# Mutations in a helical minibinder against a DUF2087 domain

A valine set among charged side chains marks the site studied here, on a DUF2087 domain-containing protein from Cyanophyceae. The binder is a helical miniprotein of 85 residues.

Target sequence: MIGRDQVKKMLSRLLNGGLLNRLPKKFSDTELLMASAASSFSAKQQYSEQEVNDHLVNWLRGFTDPTGLDHVTVRRCLIDLKFLLRNPSGSSYWTNEAKISSVLALEARSIHPRDVLSEIQREREARKRVARNDHE

Starting binder: SQIANLRRDLEVMVKKFREKTREFRRVLREYEAVGDKGSEEGKRLADALDQIESVLADAAMLIAYFARELVALGAREDVPEVFAQ

The two are predicted to dock like this:
């Protein structure tokens, strides 16, 4: 089970180079990212596949390059790792709370990768402004 | 329907595969033009090629998966010939 600081450290490492353009190579990083994605869904709610797709497209916005990491790849990974469950026909999806809780502490679920990337970018811009002023 | 959902998934992955194949070729041309492949630029381009190859491999695996599911459901005509098995 991974807490807030550890999730922030992992996400900062993955997003240090900018937009995420693939699933992480390291399985533990992929599992943690998928747990974060799954935790963004409402617990005890059933979703159609189109609702899952729309949710994931929105969740990925702001921290991914969709040509590299798209919602179909993420939805499939969530199913394969058992963070998201579905009936055989795929007409209904719901989150696997037991699986999410096995990976993420409750306090870590508030962290969105988009916010982590935004913070990295804001800090980088602030250092650039200080550097420009020092050269003047 | 299940077939309709698989068709949409397959279409997404085929478009991604085609786009990433074009990107791979562009980056490969840049890499081949680098005089010193051990330079910072040479290393950056080699790393980019490795990353694109990984994305292509993942996309190909998903295309094969969706294609096999469509064939099993009797929708063979929706599968690009190269991915039909």
């Amino acid at each position: 089970m991974i807490g807030r600081d550890q999730v922030k450290k992992m996400l900062s490492r993955l997003l240090n180079g900018g937009l995420l353009n693939r699933l992480p190579k390291k399985f533990s990083d992929t599992e943690l990212l998928m747990a974060s994605a799954a935790s963004s869904f409402s617990a005890k709610q059933q979703y159609s596949e189109q609702e899952v797709n729309d949710h994931l497209v929105n969740w990925l916005r702001g921290f991914t390059d969709p040509t590299g990491l798209d919602h179909v790849t993420v939805r499939r990974c969530l199913i394969d790792l058992k963070f998201l469950l579905r009936n055989p026909s795929g007409s209904s999806y719901w989150t696997n709370e037991a699986k999410i809780s096995s990976v993420l502490a409750l306090e870590a679920r508030s962290i969105h990768p988009r916010d982590v990337l935004s913070e990295i970018q804001r800090e980088r811009e602030a250092r650039k402004r200080v550097a420009r002023n020092d050269h003047e | 329907s299940q077939i309709a959902n698989l068709r949409r998934d397959l279409e997404v992955m085929v478009k991604k595969f085609r786009e990433k194949t074009r990107e791979f070729r562009r980056v490969l041309r840049e890499y081949e033009a680098v005089g010193d492949k051990g330079s910072e630029e040479g290393k950056r381009l080699a790393d980019a090629l490795d990353q694109i190859e990984s994305v292509l491999a993942d996309a190909a695996m998903l295309i094969a998966y969706f294609a096999r599911e469509l064939v099993a459901l009797g929708a063979r005509e929706d599968v690009p010939e190269v991915f039909a098995q």

All structures and binding outcomes are predictions of the interface and its quality, and none is backed by experiment. Each step mutates the parent sequence, meaning the best design so far, and is judged against it.

## Step 1: Asn5Lys and Lys16His

In binder helix 1, Asn5 rests against target Glu49. Lys16 forms a salt bridge with target Asp70, lies against Gly68, and hydrogen-bonds to the Gly68 backbone and Thr73. On this prediction, the two mutations would make binding much weaker. The variant has no reliable placement on the target. Loss of the lysine's polar network is a plausible cause, but this step cannot separate the mutations.

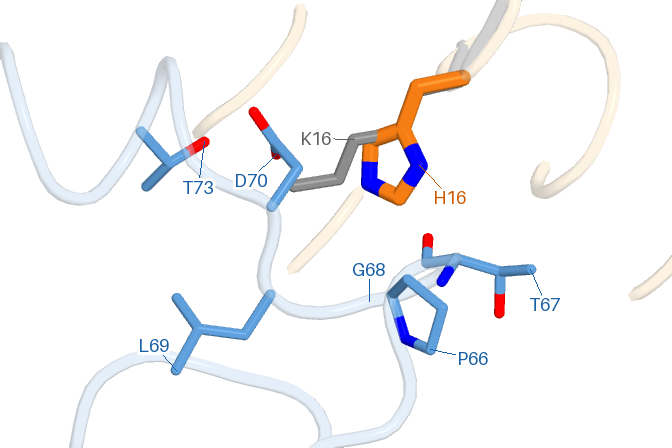
Lys16His overlaid on the parent pose, with the old side chain gray, the new one orange, and target residues including Gly68, Asp70 and Thr73 blue. These views use one predicted model apiece and draw its polar contacts as dashes; the text counts only contacts that most of the models share.

## Step 2: Lys16Asp

This mutation reverses the charge of the lysine that pairs with target Asp70. With Lys16Asp, the design is predicted to be a far poorer binder than the parent sequence. No dependable bound arrangement emerges. Aspartate probably repels Asp70, and it cannot donate the hydrogen bonds that lysine supplies.

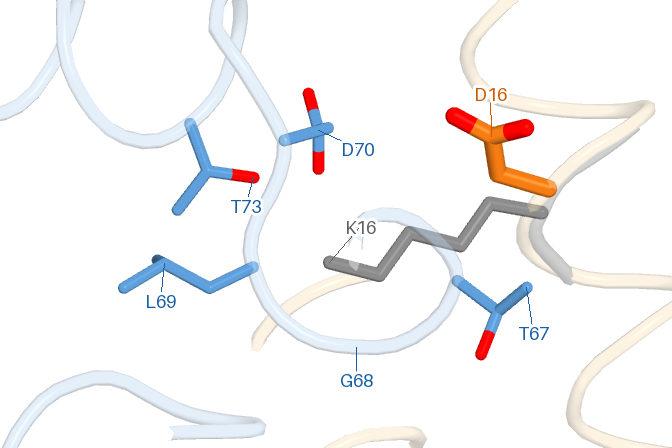
Lys16Asp overlaid on the parent pose near target Gly68, Asp70 and Thr73.

## Step 3: Met13Gln

Binder Met13, in helix 1, lies against target Val72. The Met13Gln variant's affinity is estimated to be lower than that of the parent sequence. Glutamine hydrogen-bonds to target Asp70 and Thr73, and binder Val12 gains contact with Asp70, but position 13 no longer covers Val72. The new polar bonds apparently do not repay the lost hydrophobic contact.

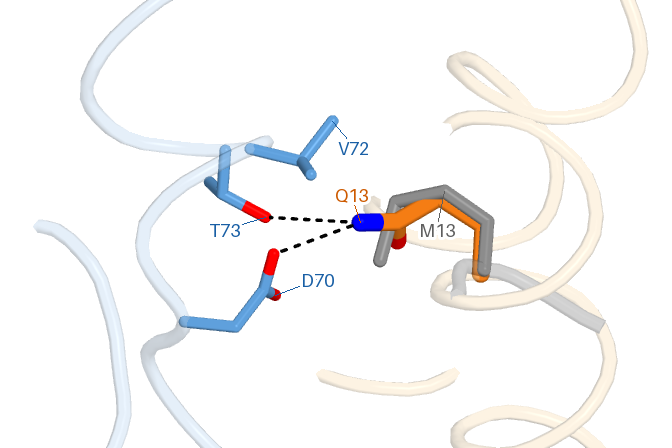
Met13Gln with target Asp70, Val72 and Thr73.

## Step 4: Asp9Asn and Glu19Ser

In binder helix 1, Asp9 forms a salt bridge with target Arg75, touches Val72 and sits near the like-charged Glu49. Binder Glu19 only grazes target Thr67. The double variant is expected to bind much worse. The model cannot place it with confidence. Losing the charge pair with Arg75 seems a reasonable explanation, although neither mutation is tested alone.

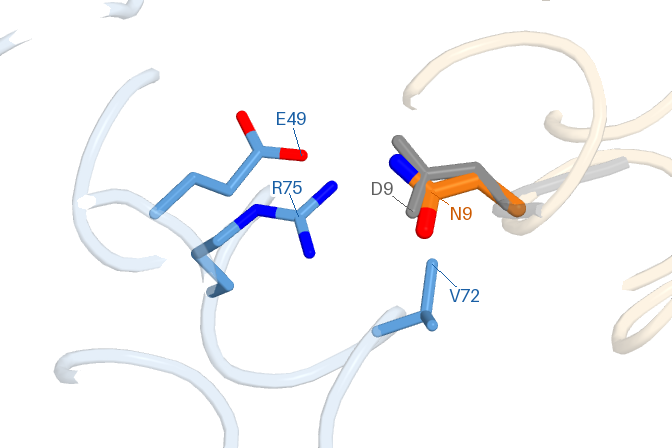
Asp9Asn overlaid on the parent pose near target Glu49, Val72 and Arg75.

## Step 5: Asn5Glu and Lys16His

Binder Asn5, beside target Glu49, becomes acidic, while histidine again replaces the lysine that engages target Gly68, Asp70 and Thr73. Introduced into the parent sequence, the pair produces a large predicted loss in binding. The bound geometry is again uncertain. Opposite charges at position 5 give the same result, which casts suspicion on the shared histidine, a shorter and mostly neutral side chain.

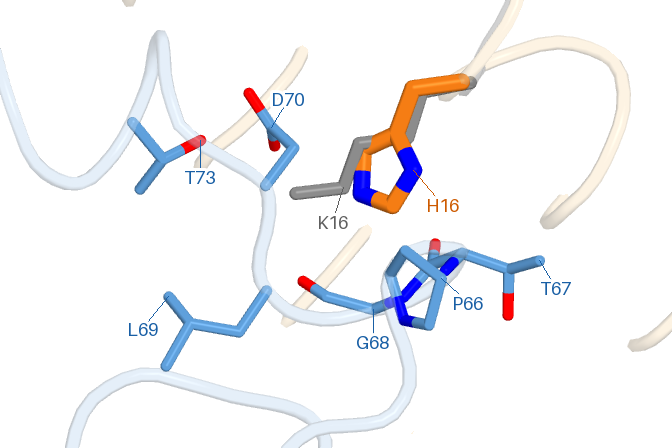
Lys16His overlaid on the parent pose beside target Pro66 to Asp70 and Thr73.

## Step 6: Lys16Phe

An aromatic ring replaces binder Lys16 against the target loop carrying Gly68 and Asp70. On this prediction, Lys16Phe would make binding far weaker. No convincing complex is obtained. Phenylalanine offers bulk without a charge or hydrogen-bond donor, so the results at this position together suggest that the loop needs lysine's long reach and ammonium group.

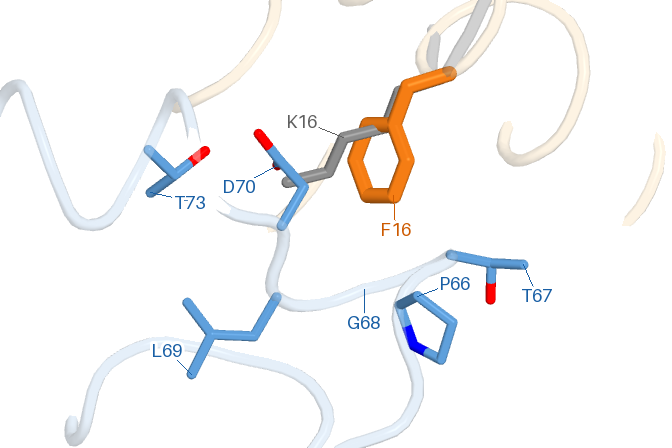
Lys16Phe overlaid on the parent pose near target Gly68, Asp70 and Thr73.

## Step 7: Tyr65Phe

Tyr65, in binder helix 2, lies against target Arg76 and hydrogen-bonds to it. With Tyr65Phe, the binder is predicted to be on par with the parent sequence, which stays unchanged. The ring keeps its contact with Arg76 while the hydrogen bond disappears, implying that the hydroxyl contributes little.

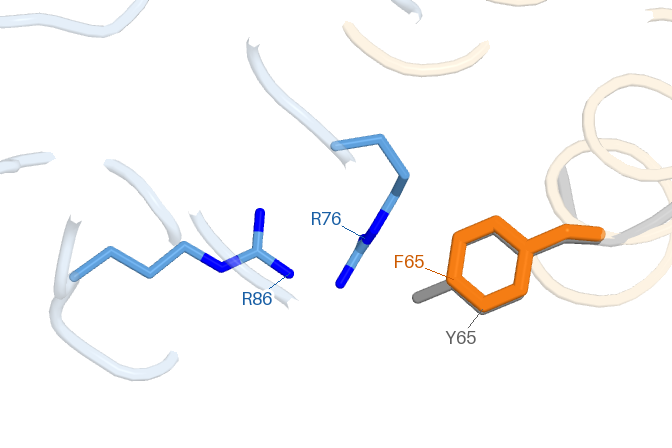
Tyr65Phe with target Arg76 and Arg86.

## Step 8: Glu19Tyr

Glu19, in binder helix 1, makes only glancing contact with target Thr67. The Glu19Tyr variant's affinity is estimated to be higher than that of the parent sequence, and the mutation is carried forward. Tyrosine settles against Thr67. Its broad ring probably covers the threonine better than a flexible, charged glutamate can.

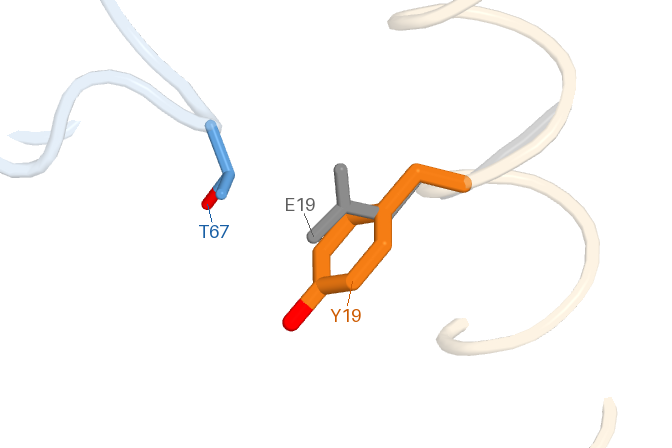
Glu19Tyr with target Thr67.

## Step 9: Asn5Arg and Lys20Leu

Along binder helix 1, Asn5 touches target Glu49 and Lys20 rests on target Thr67. The double variant is predicted to bind worse than the parent sequence. Arg5 adds a salt bridge with Glu49 and a hydrogen bond to the target Ser89 backbone, while binder Met13 meets target Asp70 and binder Asp58 pairs with target Arg22. However, Leu20 scarcely reaches Thr67, and binder Lys16 loses its packing against target Gly68. These losses along the loop may outweigh the gains, though neither mutation can be singled out.

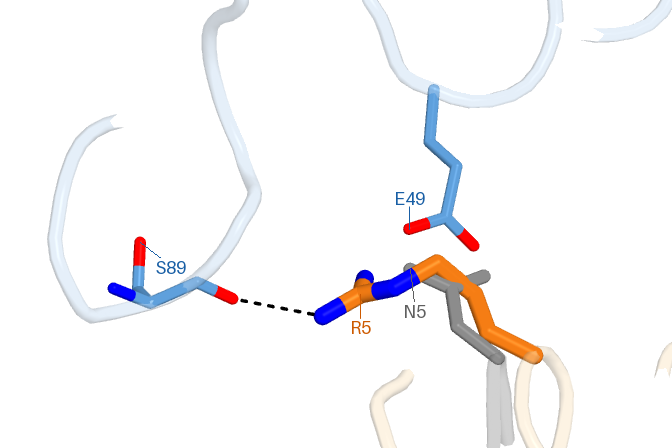
Asn5Arg with target Glu49 and Ser89.

## Step 10: Phe66Leu

Phe66, in binder helix 2, contacts target Val72. Introduced into the parent sequence, Phe66Leu produces no net change in predicted binding and is not retained. Leucine leaves Val72 and just brushes target Arg76, and binder Leu62 loses contact with target Thr73. Meanwhile, binder Asp9 and Lys20 gain salt bridges with target Arg76 and Asp65, respectively, and binder Met13 reaches target Asp70. These gains may offset the lost packing.

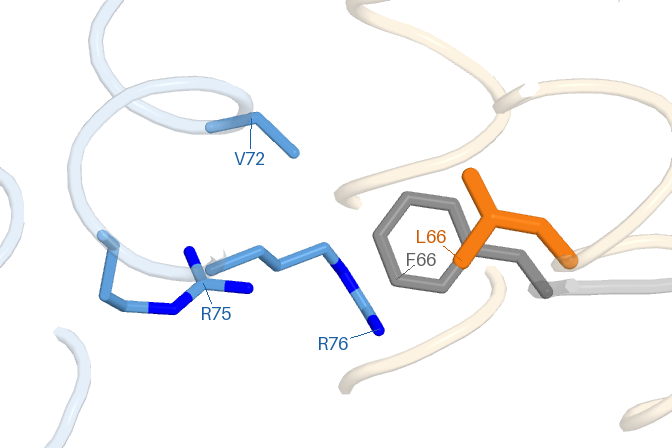
Phe66Leu with target Val72, Arg75 and Arg76.

## Step 11: Leu62Phe

Leu62, in binder helix 2, sits against target Thr73 and Arg76. On this prediction, Leu62Phe would make binding much weaker. Phenylalanine touches the same two residues and binder Val12 gains contact with target Asp70, but binder Tyr65 no longer lies against Arg76. The larger, rigid ring may disturb the fit between the helices.

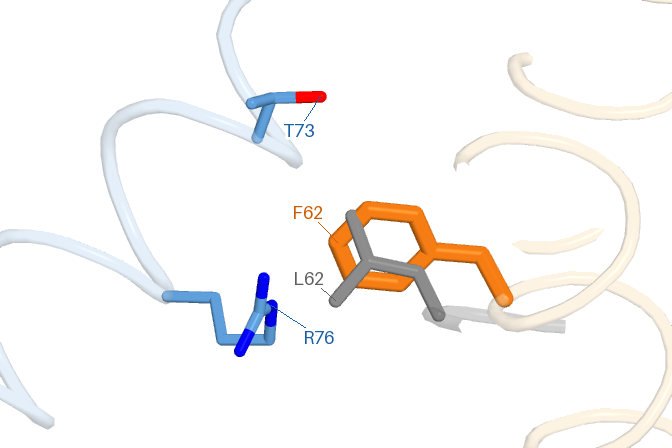
Leu62Phe with target Thr73 and Arg76.

## Step 12: Val12Ile

Val12, in binder helix 1, is one of the side chains surrounding target Val72. With Val12Ile, the design is expected to be a better binder, and it becomes the parent sequence. Isoleucine keeps the Val72 contact, and in helix 2, binder Asp50 gains a salt bridge with target Arg22 while binder Gln51 comes to rest against that arginine. The extra carbon may improve the hydrophobic fit and subtly reseat the binder.

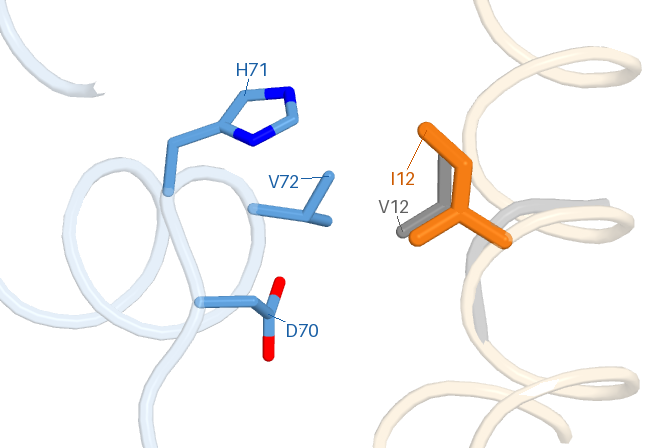
Val12Ile with target Asp70, His71 and Val72.

## Step 13: Asp58Gln

Asp58, in binder helix 2, has marginal contact with target Leu23. The Asp58Gln variant's affinity is estimated to be close to that of the parent sequence, so aspartate stays. Glutamine only skims target Thr73, and neither side chain appears engaged enough to matter.

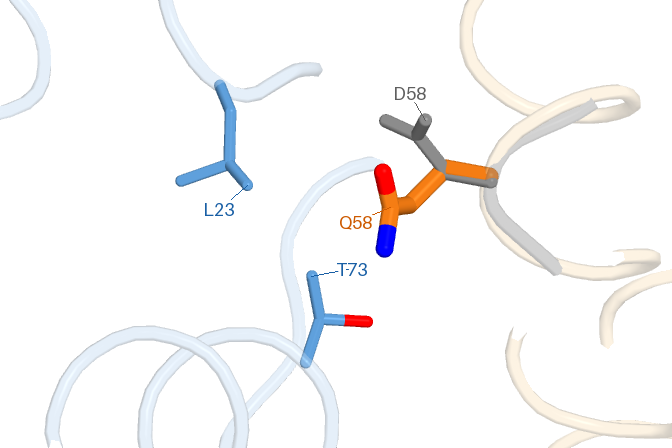
Asp58Gln with target Leu23 and Thr73.

## Step 14: Leu62Phe in the Ile12 background

Binder Leu62, which contacts target Thr73 and Arg76, is now mutated in a parent sequence carrying Ile12. This Leu62Phe variant is predicted to bind far worse. The ring keeps both local contacts, but binder Asp50 and Gln51 lose theirs with target Arg22. Contacts elsewhere suffer in both backgrounds, consistent with a side chain too bulky to let helix 2 seat well.

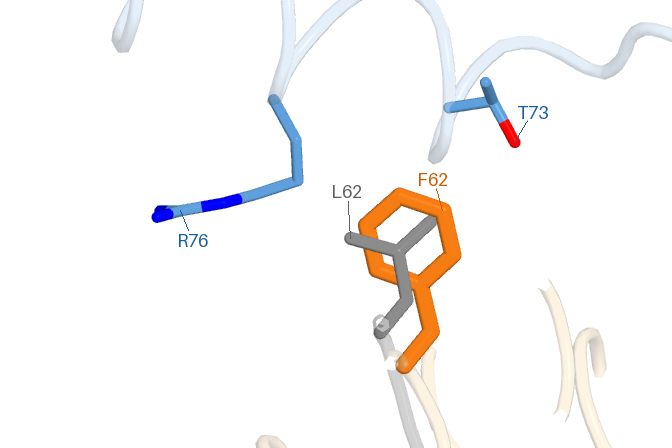
Leu62Phe beside target Thr73 and Arg76.

## Step 15: Val71Ile

Val71, in binder helix 2, has no persistent contact with the target. Introduced into the parent sequence, Val71Ile produces no net change in computed binding and is not kept. Isoleucine also stays off the interface, which probably accounts for the result. Binder Lys16 recovers a hydrogen bond to target Thr73 that the current parent lacks, without evident benefit.

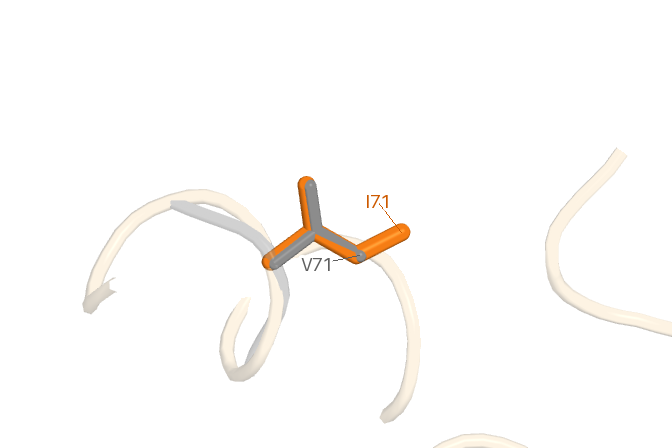
Val71Ile, with no target residue close enough to be drawn.

## Step 16: Gln51Thr and Pro80Glu

Gln51, in binder helix 2, hydrogen-bonds to target Asn21 and leans on Arg22. Pro80, in binder helix 3, makes no lasting target contact. On this prediction, the two mutations would make binding stronger, and both are carried forward.

Thr51 keeps the Arg22 contact without the bond to Asn21, and Glu80 remains off the interface. Binder Ser54 regains a hydrogen bond to Arg22, while binder Asn5 parts from target Glu49. The compact threonine may let Arg22 settle more favorably, or replacing proline may steady helix 3. The step does not distinguish these possibilities.

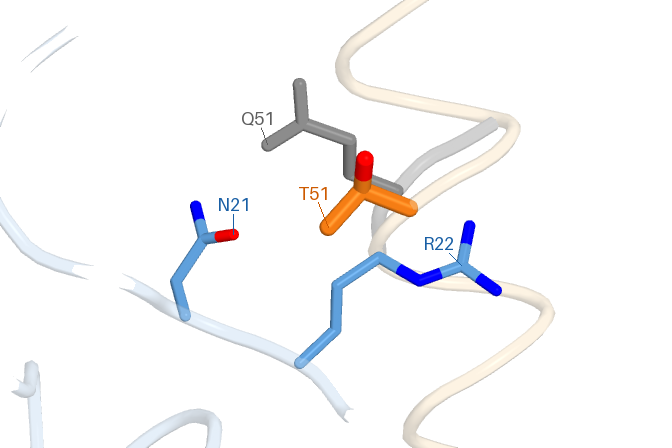
Gln51Thr with target Asn21 and Arg22.

## Step 17: Asp50Asn

Asp50, in binder helix 2, forms salt bridges with target Arg22 and Lys25. With Asp50Asn, the binder is expected to be on par with the parent sequence, and the mutation is not adopted. Asparagine makes no stable target contact, while binder Asn5 returns to target Glu49. The lost salt bridges may be worth little, as is common where water competes for charged groups.

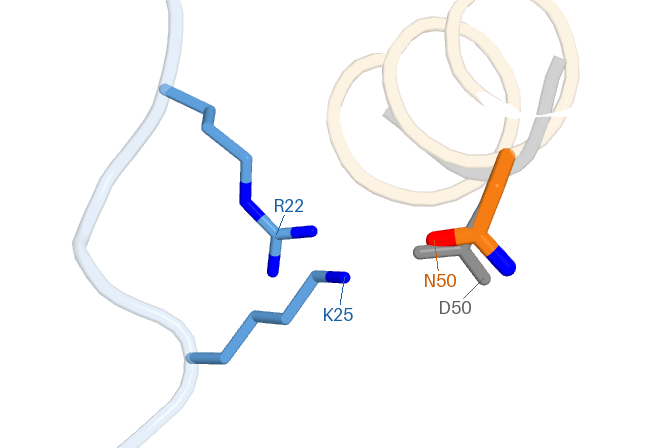
Asp50Asn with target Arg22 and Lys25.

## Step 18: Arg8Glu

Arg8, in binder helix 1, has no consistent partner on the target. The Arg8Glu variant's affinity is estimated to be close to that of the parent sequence, which is retained. Glutamate lightly touches target Gln50, and binder Lys16 again picks up its hydrogen bond to target Thr73. Position 8 seems too peripheral for its charge to matter.

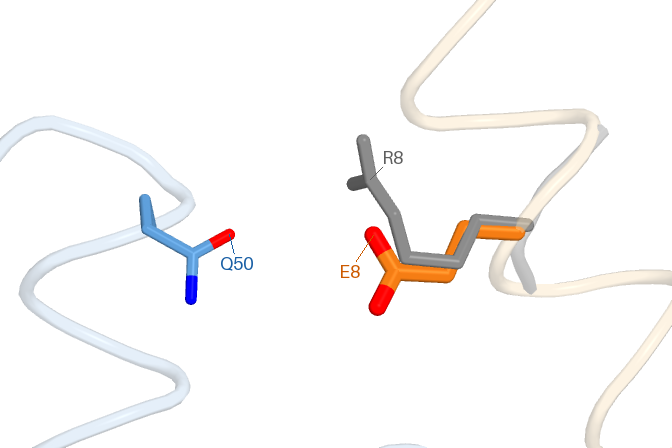
Arg8Glu with target Gln50.

## The final design: Val12Ile, Glu19Tyr, Gln51Thr and Pro80Glu

The best design overall comes from step 16 and is predicted to bind far better than the starting binder, with a confidently modelled interface.

Final binder: SQIANLRRDLEIMVKKFRYKTREFRRVLREYEAVGDKGSEEGKRLADALDTIESVLADAAMLIAYFARELVALGAREDVEEVFAQ

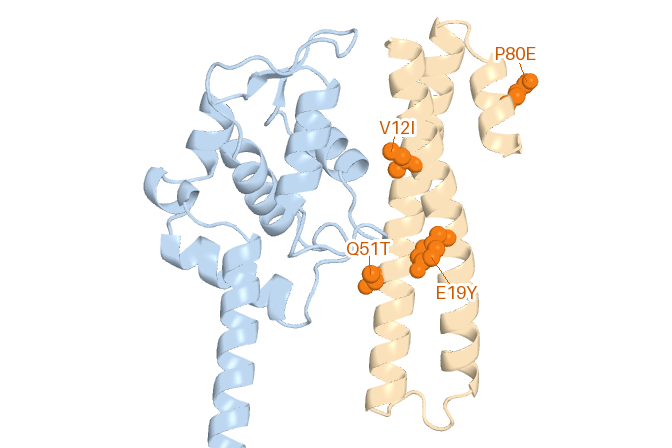
The final complex, with the target pale blue, the binder pale orange, and side chains that differ from the start as orange spheres.

## What this target wants from a binder

The predictions favor hydrophobic cover for target Val72, supplied by binder Ile12, Met13 and Phe66, with leucine tolerated at position 66. Beside this patch, they favor Lys16 facing target Asp70 and the Gly68 backbone and, less certainly, an acidic residue at position 9 facing target Arg75. Tyr19 and Lys20 extend the interface over target Thr67.

On binder helix 2, the predictions favor leucine at position 62 against target Thr73 and Arg76, and accept either tyrosine or phenylalanine at position 65. Binder Asp50, Thr51, Ser54 and Val55 surround target Arg22, although the charge at position 50 appears dispensable and Thr51 is supported only together with Glu80. The mutations tried at positions 8, 58 and 71 make little difference.

The changes to avoid, on these predictions, are an acidic or aromatic replacement for Lys16, a polar glutamine in place of Met13, a bulky ring at position 62 and, possibly, removal of the charge on Asp9.